Scientist: The target is the molybdenum import ATP-binding protein ModC from Rhodopseudomonas palustris.

Target sequence: MRAIAPRSIRGEFRGRLGGFALDAAFSVPATGITGLFGPSGCGKSTVLRCLAGLQRLPGGRCDVDGDVWQDEATFLKPHQRPIGYVFQEASLFQHLSVRANLLYGAPRGGADAAEGAVGFDEVIELLGLSHLLDRAPRNLSGGERQRVAIGRALLSQPKLLLMDEPLSALDRLTKDEILPFLERLHARLSLPVIYVSHDITEIERLADHLILMRAGKVLAAGPLTELQSDPALPLATARDAAVNVDAIAESYDSVYGLLTLRLDGGRLLVPSAPVQPGEARRIRIAAGDVSLAREAPHRTSILNILPARIATTSPVGPNEVLVVLALGPGGQGARLLARVTRRSWDQLQLAAGDELFAQIKGVALAPERGAARDSAS

Starting minibinder: SEEKKKEIKELKKEIKVFKDEIEELKEKIKEAKKKGDDEKVEKLEPKLAEVKWDLSIAQSKLEEAES

Co-folded model of the target and the binder:
Amino acid sequence: MRAIAPRSIRGEFRGRLGGFALDAAFSVPATGITGLFGPSGCGKSTVLRCLAGLQRLPGGRCDVDGDVWQDEATFLKPHQRPIGYVFQEASLFQHLSVRANLLYGAPRGGADAAEGAVGFDEVIELLGLSHLLDRAPRNLSGGERQRVAIGRALLSQPKLLLMDEPLSALDRLTKDEILPFLERLHARLSLPVIYVSHDITEIERLADHLILMRAGKVLAAGPLTELQSDPALPLATARDAAVNVDAIAESYDSVYGLLTLRLDGGRLLVPSAPVQPGEARRIRIAAGDVSLAREAPHRTSILNILPARIATTSPVGPNEVLVVLALGPGGQGARLLARVTRRSWDQLQLAAGDELFAQIKGVALAPERGAARDSAS
Amino acid sequence: SEEKKKEIKELKKEIKVFKDEIEELKEKIKEAKKKGDDEKVEKLEPKLAEVKWDLSIAQSKLEEAES
Repeated sequence: MRAIAPRSIRGEFRGRLGGFALDAAFSVPATGITGLFGPSGCGKSTVLRCLAGLQRLPGGRCDVDGDVWQDEATFLKPHQRPIGYVFQEASLFQHLSVRANLLYGAPRGGADAAEGAVGFDEVIELLGLSHLLDRAPRNLSGGERQRVAIGRALLSQPKLLLMDEPLSALDRLTKDEILPFLERLHARLSLPVIYVSHDITEIERLADHLILMRAGKVLAAGPLTELQSDPALPLATARDAAVNVDAIAESYDSVYGLLTLRLDGGRLLVPSAPVQPGEARRIRIAAGDVSLAREAPHRTSILNILPARIATTSPVGPNEVLVVLALGPGGQGARLLARVTRRSWDQLQLAAGDELFAQIKGVALAPERGAARDSAS
Repeated sequence: SEEKKKEIKELKKEIKVFKDEIEELKEKIKEAKKKGDDEKVEKLEPKLAEVKWDLSIAQSKLEEAES
């Protein structure tokens, strides 16, 4: 069966803003989470403001899911755009309860609710807000404030959700508390999200698609996994570079607590709680956790020894080589990164096209949720 | 109705506060740009965008209430 062509979010924004030049053009799916990633000051927030109609650049163009919001003849005002907008530091109305804040922009009548719109009770459940509803905003933690702000944006029943560095003002522990709520939202909502961040770990946890920006320009846009494994892009050369790989749960060994995941080009064994066969998982494999061997080792604690082919290589500074691997005999499977010393590269006489083994410790892997909420039958 | 009249009055107050805040933020951003204080500009521009967004929502609500 052939699916209809994917719908898109398209933007073209060119112009100067003081001493800063923006030249951003992109087309991304109108589904899932698209991360908008780059250094501070690269134009990420300006792109969001242009999409929202808060900033107008001459000759700008954008359309969302087939609806034109801006072109030469059209400019929808911000309130005419069906957007929920989550700002970096949530400013809740202090004279209103949490409940009243959540409902501030909500439509009066339910008769005009968009198909697939999320109701009040579901938003409260997904964001863990039930115990906060009657509180005053000043009594909330920063993480609680951001969850309320996200709920408020969702309850306006938007067609597109924009999040502008929504976690940047929070400490690392608080981010770790919120990210599971955002993952649950991703799994349960059908509306597209553009998620601006300068924190790669948020992108790795949440994004399906990525727009990579630098100095006012879009360097690349595409599926997250493809951009992660592209050695021409800065993601692949970072010290903490990783690739997120899609996998399906195949079996579970309850004696050892090991999950077998099937992926394109092999199988991985990972420590895990029980998972039902057929459930989707996303596995983060850091380039630093992948080593290479000419021969399959014996009597080793490494659980994952996978056939692979070296697809391409590139230098990382003077002393390291970044290796793009394709898993499976013949190298037809999922792509990974390995980062090896130049000495190891030379001593093993490695070259592009070589078939060898990728080695990955099972405990270095933690499957990310790929599934929605509870998948119980 | 008395309930609608109160809503309109509160919305008009909110809109005035937002408009005043927008002008204040614009001046602070202009001054920070003159001084080359990029860190302050980066802090203030998101706040300005948020207040503009709040203003647009309040204006939409006022239009609905008056119709």

Colleague: Every structure and binding outcome here is a computed prediction, not a measurement.

Scientist: The first candidate has E7D, A58P, E63D and E64V. Binder E7 and E64 form salt bridges with target R108, while A58 and E63 graze target Y104 and H79. Are these swaps likely to strengthen binding?

Colleague: No, they are predicted to weaken it greatly, and no reliable pose emerges. Proline may disrupt helix 2, and the salt bridges may suffer, but these effects can't be separated.

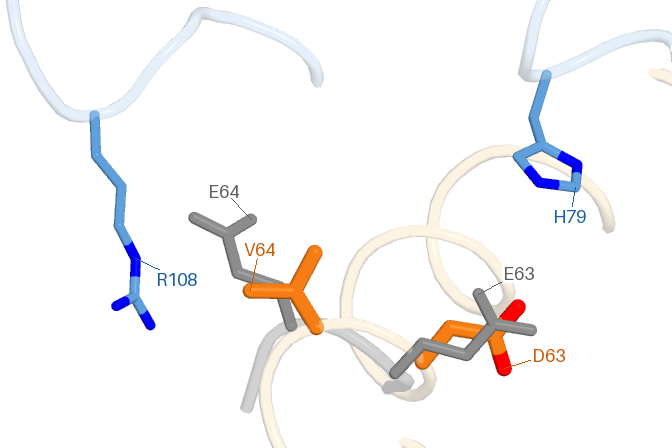
E63D and E64V overlaid on the earlier pose near target H79 and R108, with old side chains gray, new ones orange and target residues blue. Dashes in these pictures mark polar contacts in a single prediction; a bond that most other predictions lack is treated as absent in the text.

Scientist: What is your best estimate for E42Q with E64D? Binder E42 only skims target G41, while E64 pairs with target R108.

Colleague: Binding weakens, by this estimate. Neither new residue keeps a steady contact. Aspartate retains the charge but is probably too short to reach R108.

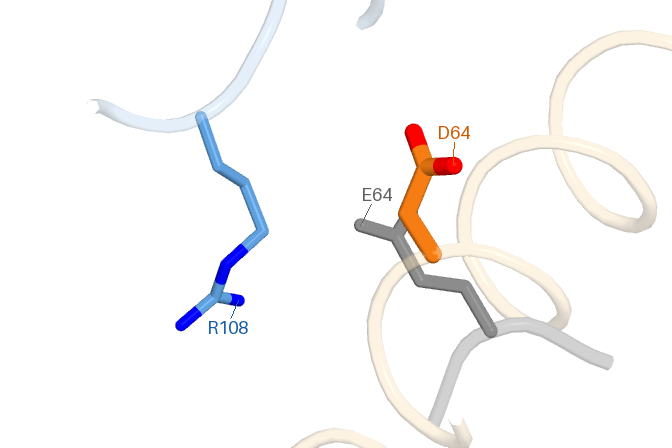
E64D beside target R108.

Scientist: Evaluate E14N, F18I, E42V and S56D. Binder E14 hydrogen-bonds to target Y104 and F18 rests against target F93. E42 brushes the target's G41, and S56 its P78 and H79.

Colleague: Predicted affinity decreases. The candidate has no dependable placement, so contacts can't explain the loss.

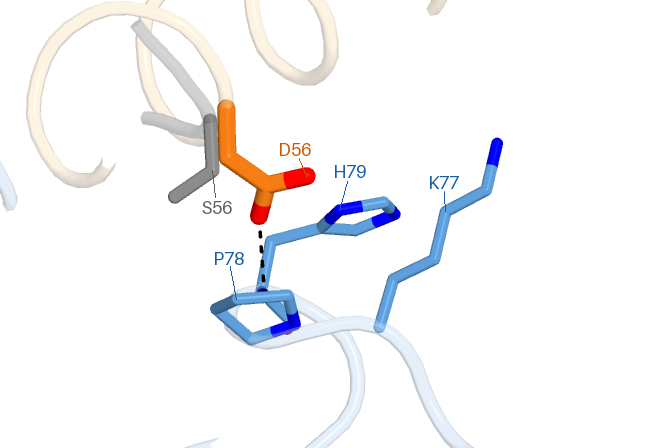
S56D near target K77, P78 and H79.

Scientist: Binder I57 lies against target Y104, and E64 bridges to target R108. With I57L and E64R, is the candidate predicted to bind less or more avidly than the starting design?

Colleague: More avidly, as modelled, so it becomes the template for further swaps. L57 touches both F93 and Y104 on the target. R64 gives up the salt bridge but hydrogen-bonds to the Y104 backbone and lies against target G105. These gains seem to outweigh contacts lost at binder E14, F18 and E50, though neither swap can take sole credit.

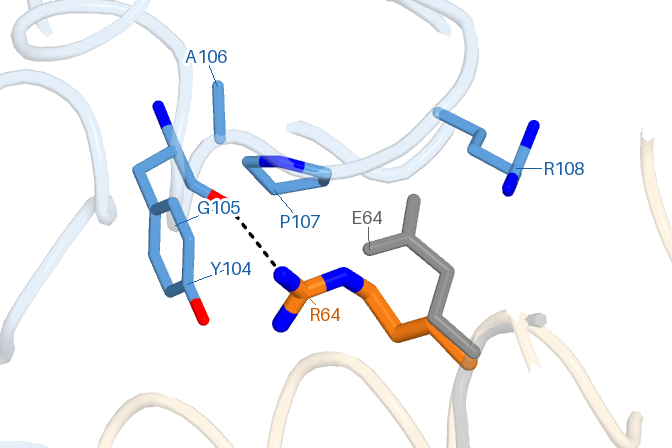
E64R beside target Y104 through R108, with the old binder overlaid on the new pose.

Scientist: Is a candidate with D38S and W53L worse than the template? Binder D38 touches target G18, and W53 spreads across target L54, I83, G84, Y85 and F87.

Colleague: Yes, predicted binding is far worse. S38 has no stable partner, and L53 no longer reaches I83 or G84. This largely hydrophobic patch may need a broad aromatic ring.

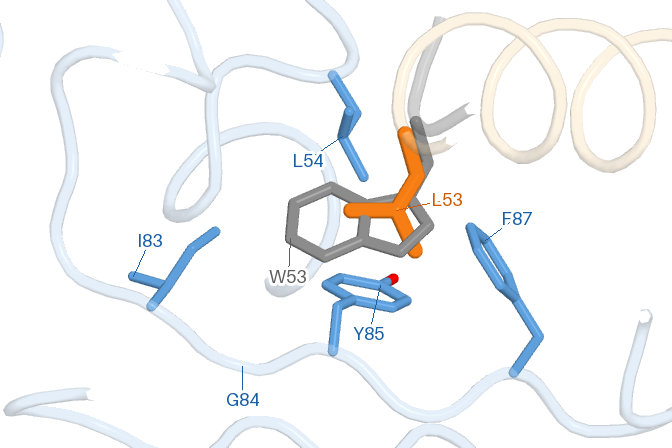
W53L among target L54, I83, G84, Y85 and F87.

Scientist: Are D38Y, L57I, K61A and E63D likely to strengthen binding? Binder D38 meets the target at G18, L57 at F93 and Y104, and K61 at Y104, while E63 hydrogen-bonds to its H79.

Colleague: No, they are expected to weaken it sharply. Y38 still meets G18, but I57 loses F93, A61 loses Y104 and D63 hardly reaches H79. Binder R64 also loses its backbone hydrogen bond. The losses probably add up.

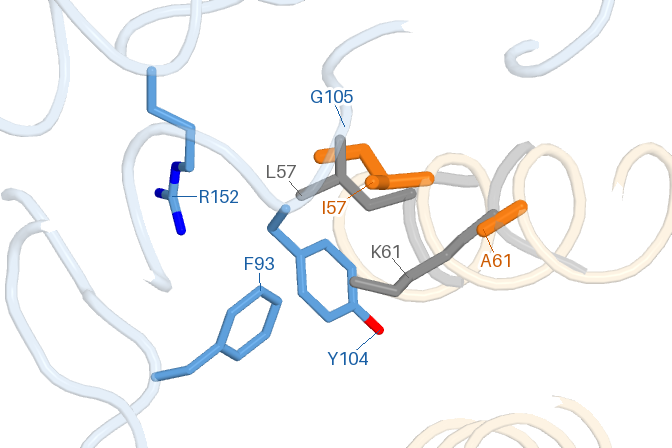
L57I and K61A near target F93, Y104, G105 and R152.

Scientist: What would you estimate for E14V with K61V? Binder E14 lightly brushes target H95 and Y104, and K61 lies along that same tyrosine.

Colleague: Binding weakens greatly, by this estimate. There is no trustworthy pose to explain why, though valine is short and, being branched near the backbone, suits helices poorly.

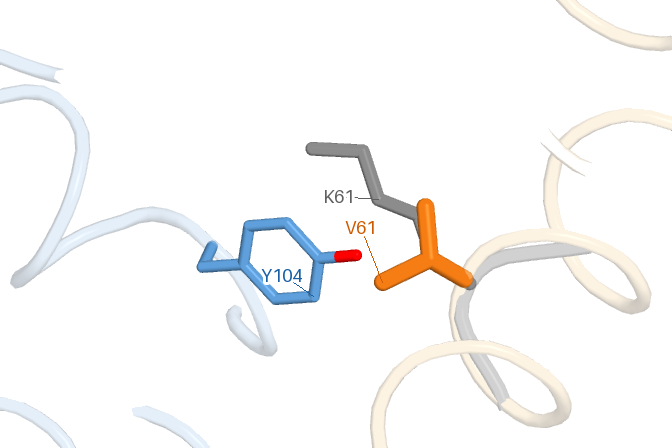
K61V overlaid on the earlier pose beside target Y104.

Scientist: How do E14G and W53I affect predicted affinity? Binder E14 has those same faint contacts, and W53 covers the target patch around L54, Y85 and F87.

Colleague: Computed affinity falls steeply, and the binder's placement is uncertain. Glycine may loosen helix 1, and losing the ring at position 53 may again be costly.

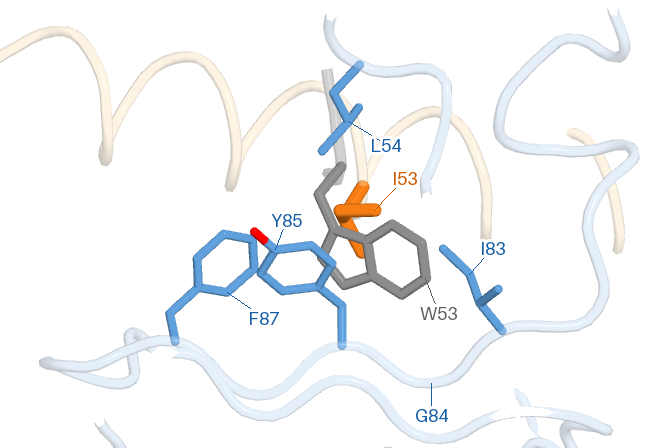
W53I with target L54, I83, G84, Y85 and F87.

Scientist: Are D54N and L57E expected to make binding less or more avid? Both old residues contact target F93, and L57 also meets target Y104.

Colleague: Less avid, the prediction says. N54 keeps F93, but E57 holds only Y104. Binder E14, F18 and E50 regain contacts, while E7 loses its salt bridge and A49 and K52 leave target L54. A carboxylate probably fits poorly between two aromatic rings.

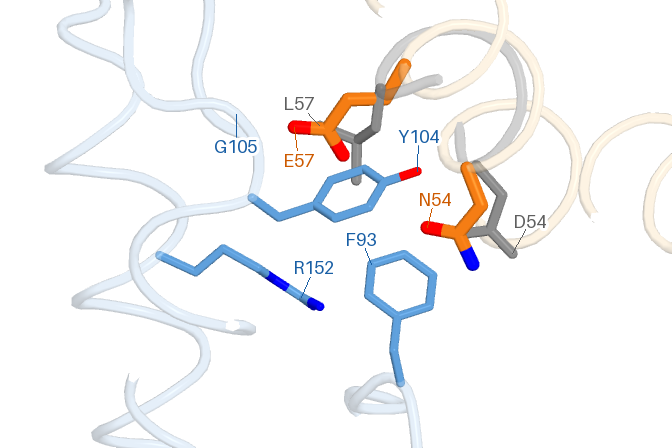
L57E and D54N near target F93, Y104, G105 and R152.

Scientist: Is S56G with A65L worse than the template? Binder S56 nestles against target P78 and H79, hydrogen-bonding to the latter's backbone, while A65 has no steady partner.

Colleague: Yes, modelled binding is worse. G56 scarcely meets H79, and L65 gains no contact. Binder Q59 also loses H79, and E7 its salt bridge. Glycine plausibly leaves a gap and makes the helix more flexible.

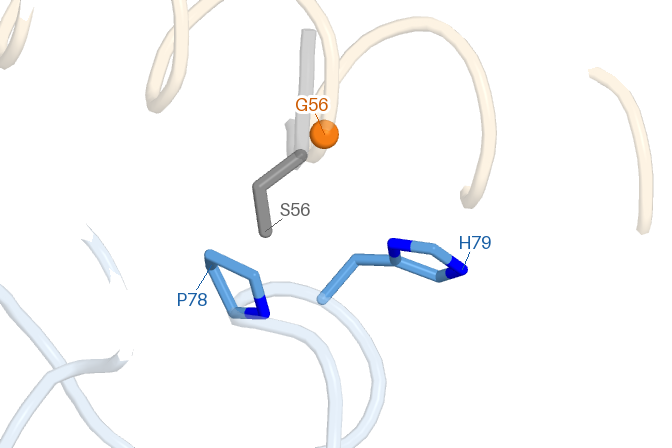
S56G beside target P78 and H79.

Scientist: Are E45P, D54P, L57R and S60E likely to strengthen binding? Binder E45 skims target R49 and Q55, and S60 skims target H79. D54 and L57 share target F93, with L57 also on Y104.

Colleague: No, much weaker binding is predicted. P54 and E60 have no steady contact, R57 keeps only Y104, and binder S56 and R64 lose their bonds to the target backbone. Two more prolines probably distort helix 2, though the new charges may also matter.

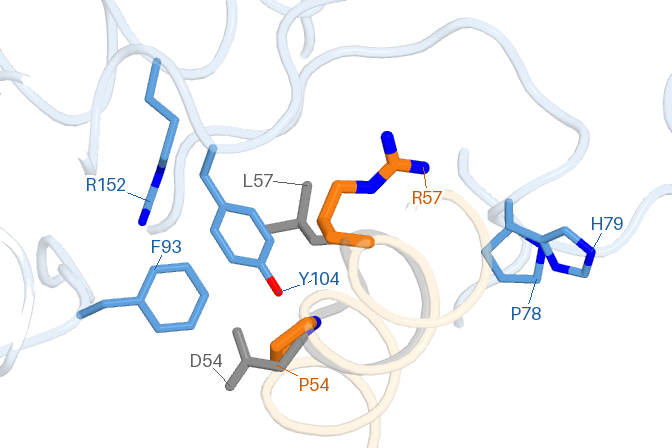
L57R and D54P with target P78, H79, F93, Y104 and R152.

Scientist: What is your estimate for K33Y with W53Y? Binder K33 makes no lasting contact, and W53 spans target L54, I83, G84, Y85 and F87.

Colleague: Binding strengthens, by this estimate, and both swaps enter the template. Y33 reaches target L17 and G18. Y53 keeps L54, Y85 and F87 and adds a hydrogen bond to the Y85 backbone. Leucine touches those same residues, so the ring or its hydroxyl may be what matters, although Y33 could also account for the gain. Binder E14 and F18 regain contacts too, while S56 loses its hydrogen bond.

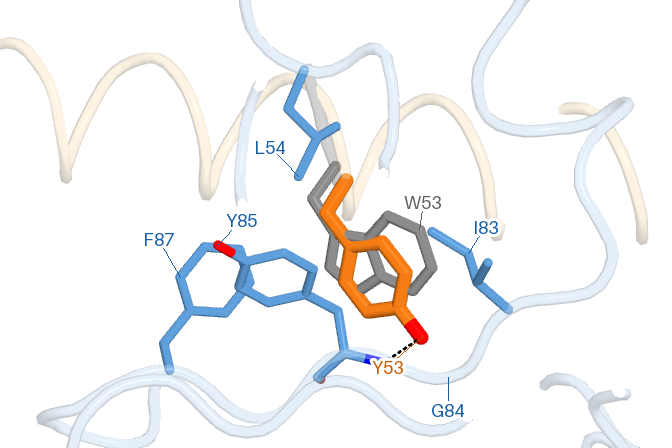
W53Y among target L54, I83, G84, Y85 and F87.

Scientist: Evaluate E50I with A58H. Binder E50 leans on target F87, and A58 just grazes target Y104.

Colleague: There is no discernible effect on predicted affinity, so the template stays. I50 still meets F87. H58 contacts target F93 and Y104 and hydrogen-bonds to the tyrosine, but binder E14 loses its bonds to target H95 and Y104, and F18 leaves F93. The gains and losses may cancel.

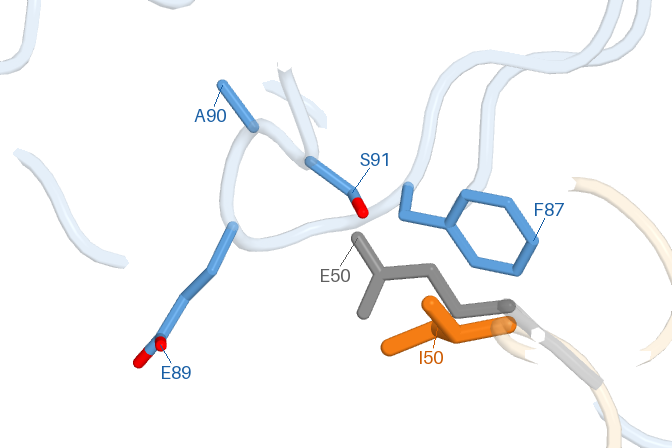
E50I near target F87, E89, A90 and S91.

Scientist: Is a candidate with P46E, S56A, A58H and S60R predicted to bind less or more avidly? Binder S56 sits against target P78 and H79. The others touch the target faintly: P46 at R49 and F87, A58 at Y104, and S60 at H79.

Colleague: More avidly, as computed, so these swaps are kept. R60 hydrogen-bonds to the target backbone at H79, R81 and I83, which suits arginine's long reach and multiple donors. A56 preserves the snug fit, E46 remains marginal, and H58 repeats its earlier trade. Binder E42 gains a salt bridge with target R49, and R64 bonds to the backbone of target G105 and A106. R60 is a plausible contributor, but no candidate isolates it.

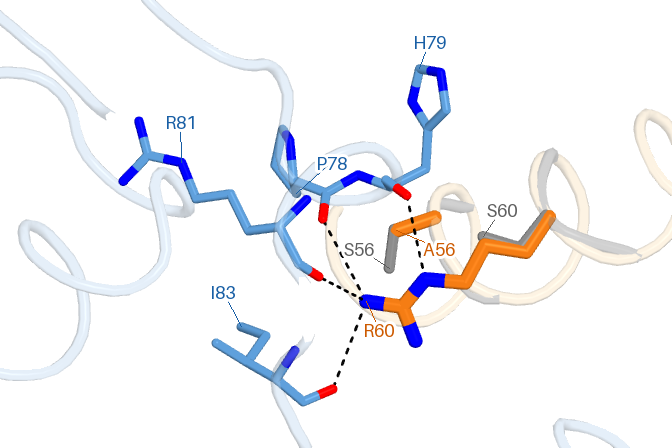
S60R and S56A beside target P78, H79, R81 and I83.

Scientist: Which design is best overall?

Colleague: That last candidate, which is predicted to bind far better than the start, with a confidently modelled interface. It carries K33Y, P46E, W53Y, S56A, I57L, A58H, S60R and E64R.

Final sequence: SEEKKKEIKELKKEIKVFKDEIEELKEKIKEAYKKGDDEKVEKLEEKLAEVKYDLALHQRKLERAES

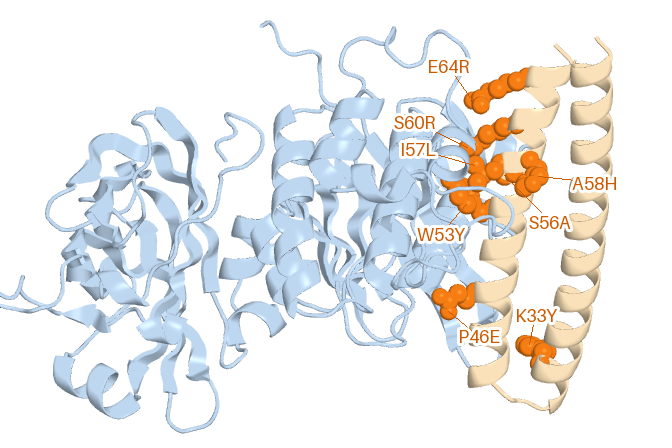
The final complex, with the target pale blue, the binder pale orange and side chains changed from the start as orange spheres.

Scientist: What does this target want from a binder?

Colleague: The predictions favor an interface carried by helix 2, though the swaps always come in groups, so individual roles are inferred. At its center, they favor an aromatic residue at binder position 53 against target L54, Y85 and F87, with tyrosine adding a backbone bond. Leucine suits position 57 between target F93 and Y104, and alanine or serine suits 56 beside target P78 and H79.

Farther along, they favor long side chains: arginines at binder positions 60 and 64 to reach the target backbone, and lysine at 61 along target Y104. On helix 1, tyrosine at 33 may add a foothold at target G18.

They argue against new prolines or glycines in the helices, aliphatic residues at 53, charge at 57, and short side chains at 61 or 64.